Q: What stands out at this site on the N-acyltransferase YncA?

A: A glutamate on one of the target's helices, ringed by polar and aromatic side chains of the starting minibinder, with a target leucine one turn along. All structures and binding effects here are computed, not measured.

Q: The target sequence is: MKIRNADPKDIPEILALYNHAVRETTAAWTTREETLEERLNWFENRQLAGLPVLVAETEEGSVAGFASYGSFRAKEGYRLTAEHTVYVDPRVQRRGVGRKLLTQLISTATANGYHVLVGVVDGDNAASIALHSAVGFEVTGRLPQLGTKFGRWLDLVFLTKVLDEKAAAPVG

The starting binder is: SRMTALEILAAYMQANGVPPEAAKEFLEYLAERYGVDPDNEDAKRALVRRKIARNIREYDENGFRRPP

Here is the predicted structure of the unmutated complex.
Amino acid sequence: MKIRNADPKDIPEILALYNHAVRETTAAWTTREETLEERLNWFENRQLAGLPVLVAETEEGSVAGFASYGSFRAKEGYRLTAEHTVYVDPRVQRRGVGRKLLTQLISTATANGYHVLVGVVDGDNAASIALHSAVGFEVTGRLPQLGTKFGRWLDLVFLTKVLDEKAAAPVG
Amino acid sequence: SRMTALEILAAYMQANGVPPEAAKEFLEYLAERYGVDPDNEDAKRALVRRKIARNIREYDENGFRRPP
Repeated sequence: MKIRNADPKDIPEILALYNHAVRETTAAWTTREETLEERLNWFENRQLAGLPVLVAETEEGSVAGFASYGSFRAKEGYRLTAEHTVYVDPRVQRRGVGRKLLTQLISTATANGYHVLVGVVDGDNAASIALHSAVGFEVTGRLPQLGTKFGRWLDLVFLTKVLDEKAAAPVG
Repeated sequence: SRMTALEILAAYMQANGVPPEAAKEFLEYLAERYGVDPDNEDAKRALVRRKIARNIREYDENGFRRPP
């Protein structure tokens, strides 16, 4: 299992993973599947903005998962905070794909000068919460019934990690 | 005198923390994806400027990090 930057040739497999999550899980709180055009546009925008898109490549050369981060909120004061996402193929039996992706994403965010990573998950997703806790995230907020999917209410859980707790705040 | 499409793209990506050597392959990809003749420098410049302008607008609207 190798973690690497995505190339355009990976986008069909990234799209399939994303659309599976849309259809079958609460990893994305939407039912609208994307087209290849939309996911290519997403990738191009991230490349231009210097935002990472990581893939986990199997020994057979397929994509077992992907991860990225972007802005958390629009206001300038949030500029050192990024919101990340991680998607893993549910059919891969090997453990640790999500952990490998998230570990590399943390390293990338730290190298790029970010101070905090924020993950947002369904509060019933114990596996994702455990994964994030294992790499140093903390549950820092729970918003009850903030969303809905599959005919049920979903609690939104915030997971945060301060990447360099000793860093001084920027001037200004 | 005029910056090439590659020079424009590389400078923008470098300002966002992307190594400028990545810009050549990305420009080739963009030209093919958007049907721009790789030998038409004016068309390549227009494509690159359009993509950058949209990306800048997304920075202002979506709060993406900007260089100091």

How do they meet?

A: Binder helix 2 lies against that glutamate, Glu44, while all three binder helices meet the leucine, Leu48. Each step mutates the template, the best binder so far. The residues they touch, as named below, are the target's.

Q: The first step puts alanine in place of Pro20, which has no steady contact, and histidine in place of Asn62, whose backbone hydrogen-bonds to Ser71. Would that make the binder better?

A: Probably, yes, and this becomes the template. Ala20 has no steady contact either, and His62 only grazes Ser71, Arg73 and Ala74, so the contacts leave the predicted gain unexplained.

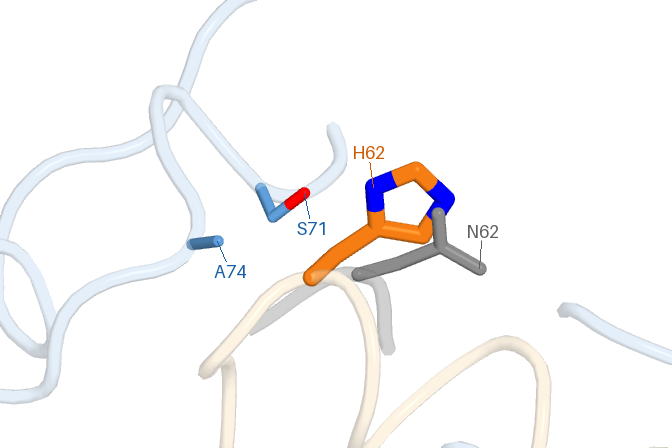
Histidine in place of Asn62 near target Ser71 and Ala74, with the old side chain gray, the new one orange and target residues blue. Only one of the repeated predictions is pictured each time, with dashes for its possible hydrogen bonds; the text follows the consensus of the predictions, so the two can differ.

Q: Next come methionine in place of Tyr12, which rests on Leu48; glutamine in place of Val18, which brushes Gln47 and Gly50; and leucine in place of Phe64, which rests on Ser71. Better, worse or the same?

A: Predicted to be far worse. Met12 keeps Leu48 and Gln18 meets Gly50, but Leu64 only skims Ala74. The binder shifts, and its Asn55 leaves Leu48. The aromatic rings may have helped seat it.

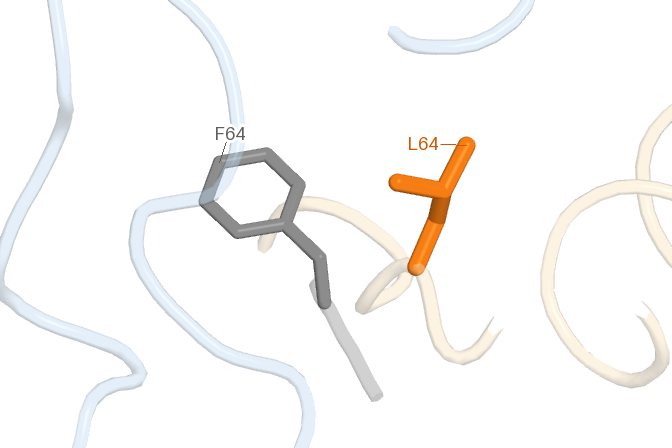
Leucine in place of Phe64, with the old binder overlaid on the new pose and no target residue near enough to draw.

Q: Binder Asn16 and Asn55 hydrogen-bond to the backbone of Leu48 and Asn45, respectively. Does arginine in place of Asn16, with aspartate in place of Asn55, strengthen, weaken or preserve binding?

A: Weakens it greatly, by this estimate. The pose moves and both bonds vanish, as does binder Glu58's bond to Asn45. Short amides probably suit these backbone sites: arginine is much longer, and aspartate cannot donate a hydrogen bond.

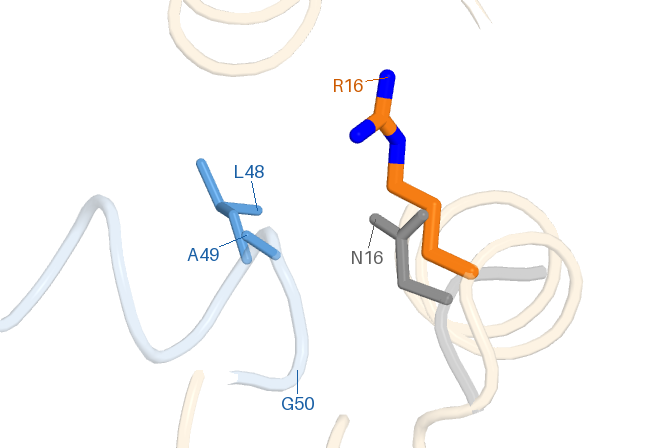
Arginine in place of Asn16, with target Leu48, Ala49 and Gly50.

Q: Binder Tyr12 lies on Leu48, Phe26 covers Glu44, Gln47 and Leu48, and Arg33 forms salt bridges with Glu37 and Glu44. What follows from isoleucine in place of Tyr12, methionine in place of Phe26 and valine in place of Arg33?

A: Decline, predicted to be steep. No reliable pose emerges. Losing ring surface and positive charge together may be too much.

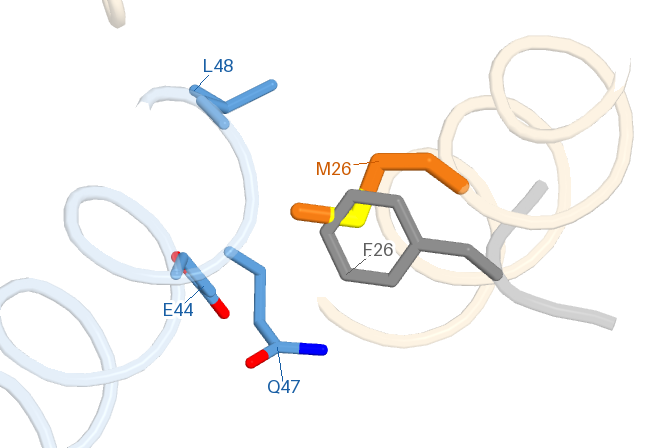
Methionine in place of Phe26, with target Glu44, Gln47 and Leu48.

Q: Binder Tyr29 touches Pro8 and hydrogen-bonds to Glu44, Arg33 pairs with Glu37 and Glu44, and Arg66 brushes Asn112. Is binding stronger with phenylalanine in place of Tyr29, histidine in place of Arg33 and serine in place of Arg66?

A: No, it is predicted to be weaker. Phe29 lies on Pro8 and Leu40, His33 on Leu40, and Ser66 makes only faint contacts. The shifted binder gains hydrogen bonds elsewhere, but these apparently cannot replace the hydroxyl and charge that served Glu44.

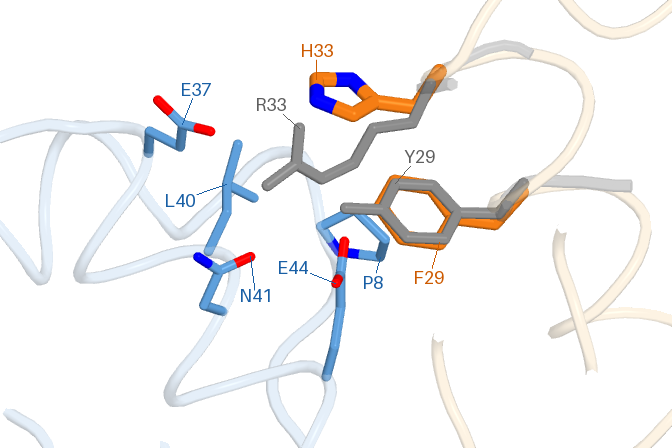
Histidine in place of Arg33 and phenylalanine in place of Tyr29, with target Pro8, Glu37, Leu40, Asn41 and Glu44.

Q: Now take isoleucine in place of Arg33, which also hydrogen-bonds to Asn41, and asparagine in place of Gly63, which skims Ala74 and Lys75. Is binding increased, decreased or unchanged?

A: Sharply decreased, in the prediction. The pose moves and Asn63 bonds to the backbone of Ala74, but Ile33 hardly reaches Glu44. The lost salt bridges are a likely cost.

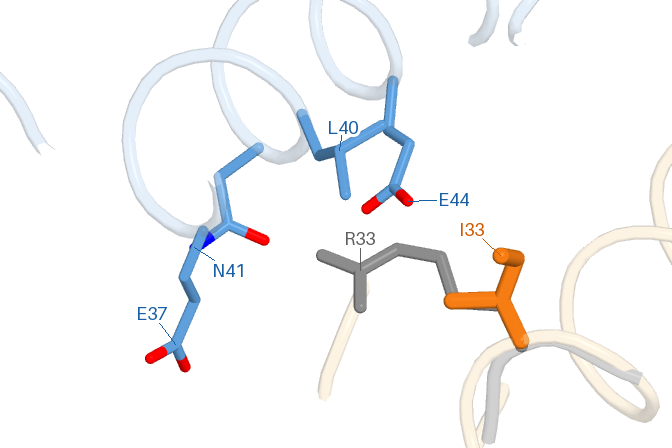
Isoleucine in place of Arg33, with target Glu37, Leu40, Asn41 and Glu44.

Q: Binder Tyr59 rests on Ala49, while Glu61 brushes Ala74 and Arg65 brushes Arg79. Would arginine in place of Tyr59, leucine in place of Glu61 and histidine in place of Arg65 improve the binder?

A: Probably, yes, by a wide margin, and this becomes the template. Arg59 and Leu61 only graze Ala74, but His65 lies against Phe72 and hydrogen-bonds to Glu83. In the shifted pose, binder Gly63 pairs backbone to backbone with Ser71, while Asn55 adds a hydrogen bond to Asn45 and Phe64 settles against it. Histidine's polar ring plausibly suits an aromatic and an acidic neighbour, though no mutation is tested alone.

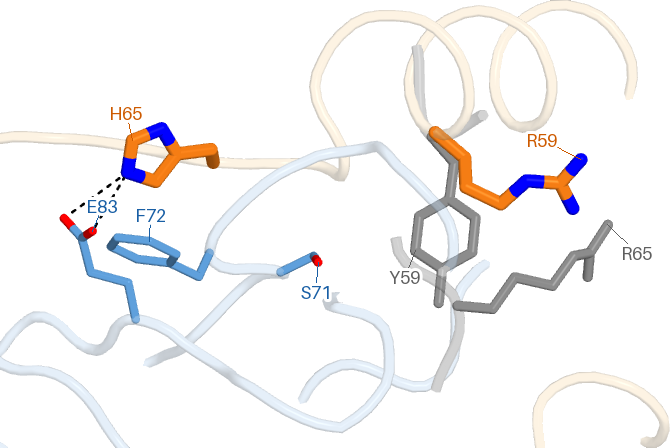
Histidine in place of Arg65 and arginine in place of Tyr59, with target Ser71, Phe72 and Glu83 and the old binder overlaid on the new pose.

Q: What of phenylalanine in place of Met13, which rests on Leu48, and glutamine in place of Asn55, which bonds to Asn45? Better, worse or the same?

A: Much worse, as modelled. Phe13 only brushes Gln47, and Gln55 touches Leu48 and Ala49 without bonding to Asn45. The binder shifts and its Asn16 loses its backbone bond. Larger side chains may fit poorly here.

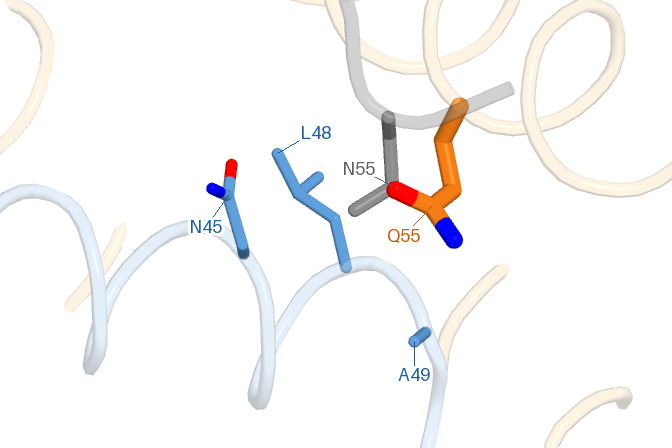
Glutamine in place of Asn55, with target Asn45, Leu48 and Ala49.

Q: Binder Tyr29 and Lys51 both engage Glu44, and Arg59 grazes Ala74. What is your estimate for aspartate in place of Tyr29, isoleucine in place of Lys51 and leucine in place of Arg59?

A: Binding is expected to weaken greatly, and no dependable pose is found. Removing a salt bridge while bringing an acid toward Glu44 is a likely cause.

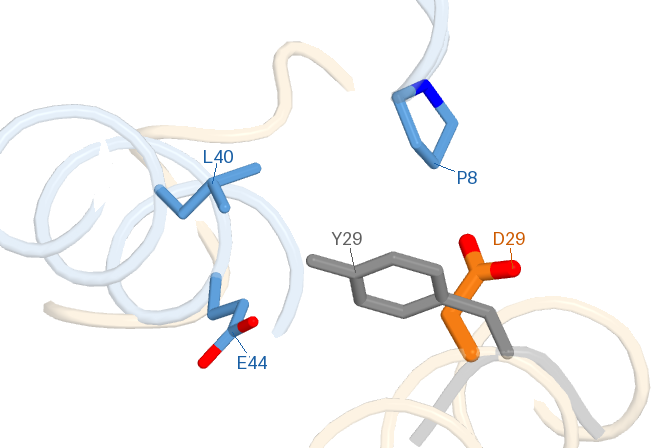
Aspartate in place of Tyr29, overlaid on the earlier pose, with target Pro8, Leu40 and Glu44.

Q: What comes of isoleucine in place of Met13, on Leu48, and asparagine in place of Tyr29, on Pro8 and Glu44?

A: Decline, and a large predicted one. Ile13 keeps Leu48, but Asn29 holds only Pro8, and binder Gly63 loses its pairing with Ser71. Asparagine seems too short to reach Glu44.

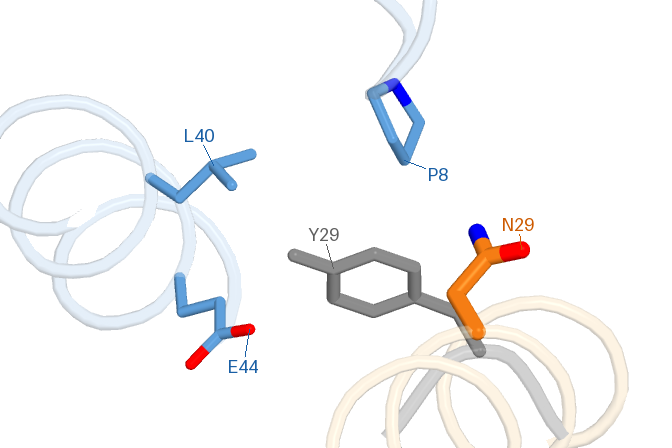
Asparagine in place of Tyr29, with target Pro8, Leu40 and Glu44.

Q: Is the binder stronger with methionine in place of Asn16, which bonds to Leu48's backbone, and glutamine in place of Phe26, which spans Glu44, Gln47 and Leu48?

A: No, it is predicted to be far weaker. Met16 touches only Ala49, Gln26 only Leu48, and binder Tyr12 loses Leu48. This patch probably needs the amide's bond, the ring's breadth, or both.

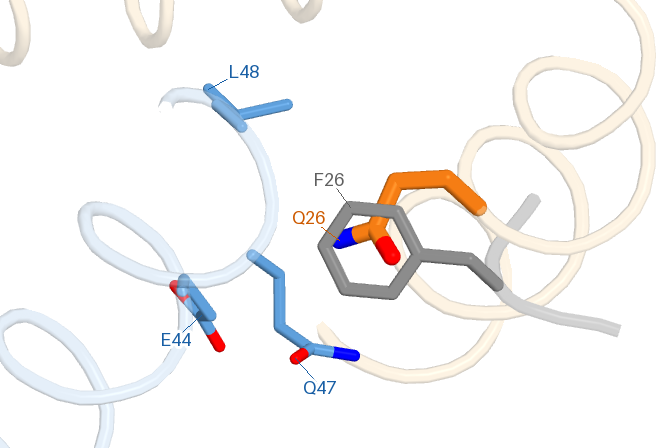
Glutamine in place of Phe26, with target Glu44, Gln47 and Leu48.

Q: Binder Leu30 and Arg33 meet Glu44. Arg66 now lies on Trp42 and pairs with Glu34, though close to the like-charged Arg39. How would you classify binding with isoleucine in place of Leu30, serine in place of Arg33 and serine in place of Arg66?

A: Greatly decreased, by prediction. Ile30 and Ser66 barely reach the target, and Ser33 has no steady contact. Losing the salt bridges of both arginines probably matters.

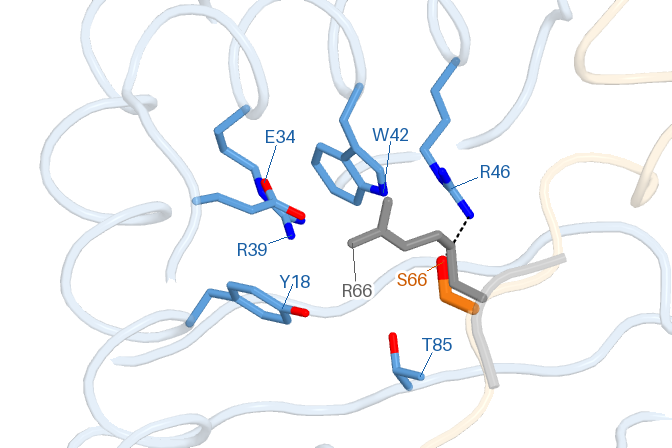
Serine in place of Arg66, with target Glu34, Arg39, Trp42 and Arg46.

Q: Would glutamine in place of Phe26 and leucine in place of Tyr29, both on Glu44, plus histidine in place of Arg66, on Glu34 and Trp42, make the binder better?

A: Probably not; the prediction is much worse. Gln26 keeps Gln47, Leu29 keeps Pro8 and His66 keeps Trp42. Their contacts with the glutamates are gone, which may explain the drop.

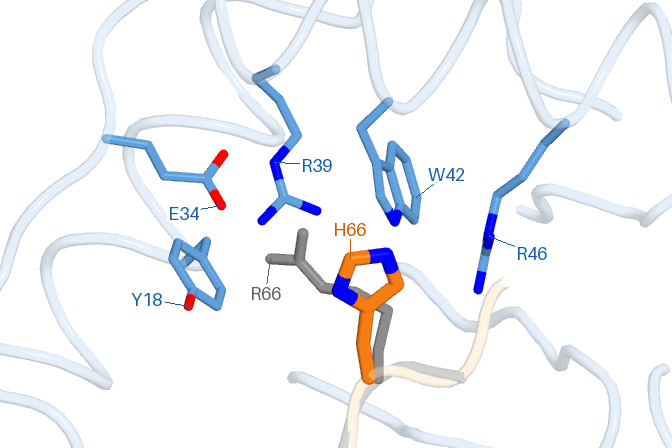
Histidine in place of Arg66, with target Glu34, Arg39, Trp42 and Arg46.

Q: Binder Lys51 pairs with Glu44, while Glu58 now just brushes Asn45 and Arg59 brushes Ala74. With tyrosine in place of Lys51, aspartate in place of Glu58 and phenylalanine in place of Arg59, is it better, worse or the same?

A: Predicted to be far worse, with no trustworthy pose. Lys51 had the firmest contact, so its lost charge is the leading suspect.

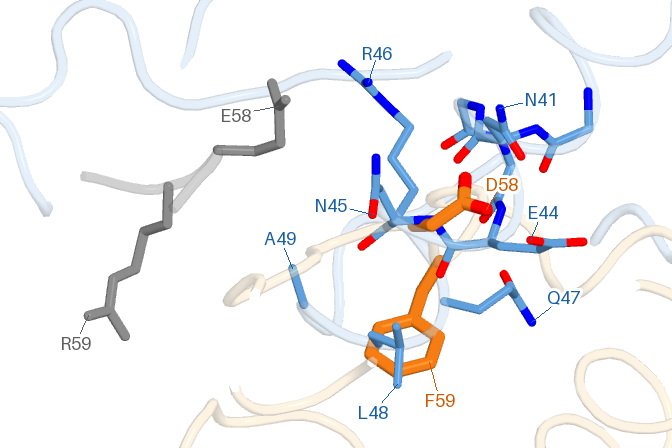
Aspartate in place of Glu58 and phenylalanine in place of Arg59, overlaid on the earlier pose, with the target stretch from Leu40 to Ala49.

Q: Phenylalanine in place of Tyr29, phenylalanine in place of Leu30 and glutamate in place of Lys51 all change neighbours of target Glu44. Do they strengthen, weaken or preserve binding?

A: They weaken it severely, by this estimate, and the pose cannot be placed reliably. Glu44 would lose a hydroxyl partner and face a like charge, probably a poor exchange.

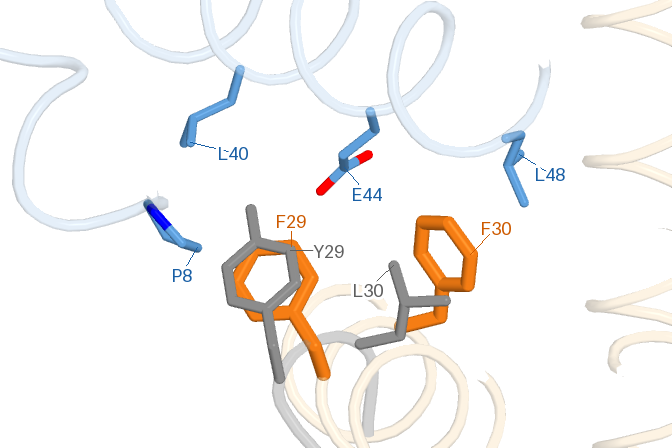
Phenylalanine in place of both Tyr29 and Leu30, with target Pro8, Leu40, Glu44 and Leu48.

Q: Binder Tyr34 hydrogen-bonds to Asn41 and Glu44, and Gly63 pairs with Ser71. What verdict describes arginine in place of Tyr34 with leucine in place of Gly63?

A: Decline, computed to be large. Arg34 forms a salt bridge with Glu37 instead, and Leu63 has no steady contact. The new charge pair seems not to repay the lost bonds, and the loop may need glycine's flexibility.

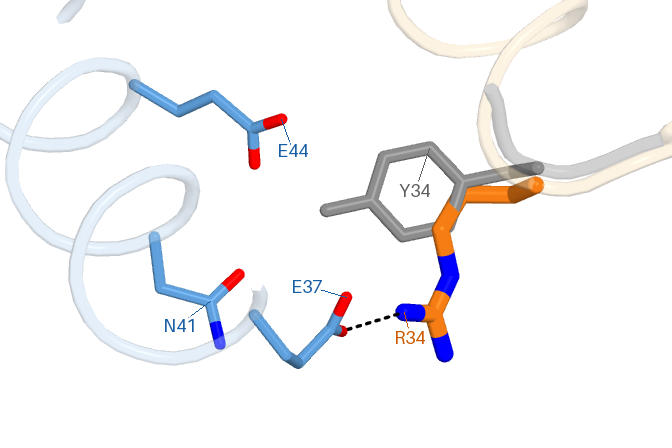
Arginine in place of Tyr34, with target Glu37, Asn41 and Glu44.

Q: Does lysine in place of Tyr29, on Pro8 and Glu44, with alanine in place of Arg54, on Asn41, give a stronger binder?

A: No, a much weaker one is predicted. Lys29 touches Pro8 without pairing with Glu44, and Ala54 has no steady contact. Positive charge apparently cannot stand in for a well-placed tyrosine.

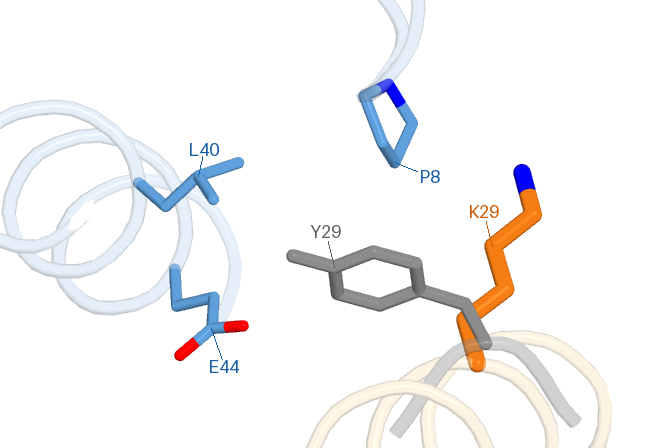
Lysine in place of Tyr29, with target Pro8, Leu40 and Glu44.

Q: Binder Glu58 brushes Asn45, His62 brushes Ser71 and Ala74, and Pro68 rests on Val120. Is binding increased, decreased or unchanged by asparagine in place of Glu58, arginine in place of His62 and threonine in place of Pro68?

A: Decreased, as modelled. Asn58 and Arg62 make only light contacts, and Thr68 lies on Thr85. Binder Pro67 gains target Trp29, but Gly63 loses Ser71 and Phe64 loses Asn45, suggesting a less well-seated loop.

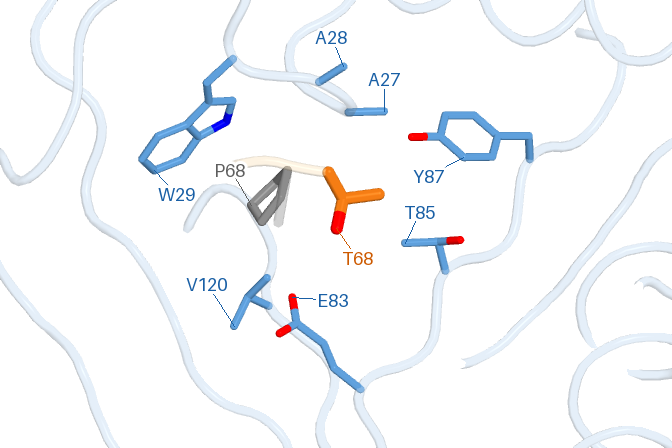
Threonine in place of Pro68, with target Trp29, Glu83, Thr85 and Val120.

Q: Would alanine in place of Met13, on Leu48, and arginine in place of Tyr29, on Pro8 and Glu44, improve the binder?

A: Probably not; it is predicted to be far worse, with no credible pose. Less cover for Leu48 and the loss of tyrosine's ring and hydroxyl could both contribute.

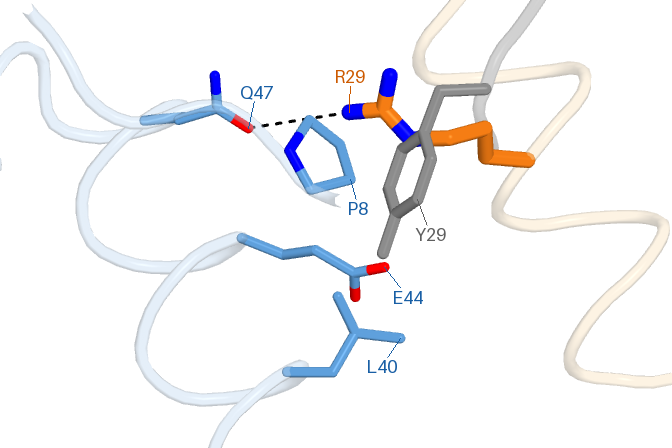
Arginine in place of Tyr29, with target Pro8, Leu40, Glu44 and Gln47.

Q: Which design is best overall?

A: The template from the seventh step, carrying Ala20, Arg59, Leu61, His62 and His65. It is predicted to bind far better than the start, with a confidently modelled interface.

Its sequence is: SRMTALEILAAYMQANGVPAEAAKEFLEYLAERYGVDPDNEDAKRALVRRKIARNIRERDLHGFHRPP

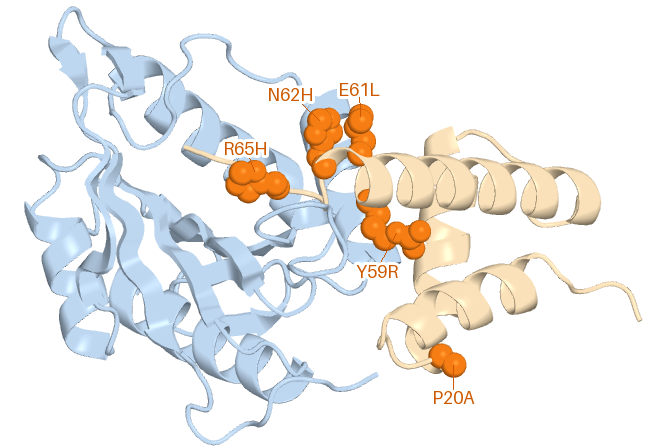
The final complex, with the target pale blue, the binder pale orange and side chains that differ from the start as orange spheres.

Q: So what does this target want from a binder?

A: Mutations always came in groups, so single preferences are inferences. Around target Glu44, the predictions favor positive charges at binder positions 33 and 51, tyrosines at 29 and 34, and leucine at 30. Around target Leu48, they favor cover from binder Tyr12, Met13 and Phe26, with short amides at 16 and 55 bonding to the target backbone.

In the binder's end loop, they favor Gly63 pairing with target Ser71, an aromatic ring at 64, histidine at 65 against target Phe72 and Glu83, and arginine at 66 reaching target Glu34 and Trp42. They disfavor acids or lost hydrogen-bond donors near Glu44, trading away the aromatic rings, and longer replacements for the asparagines at 16 and 55.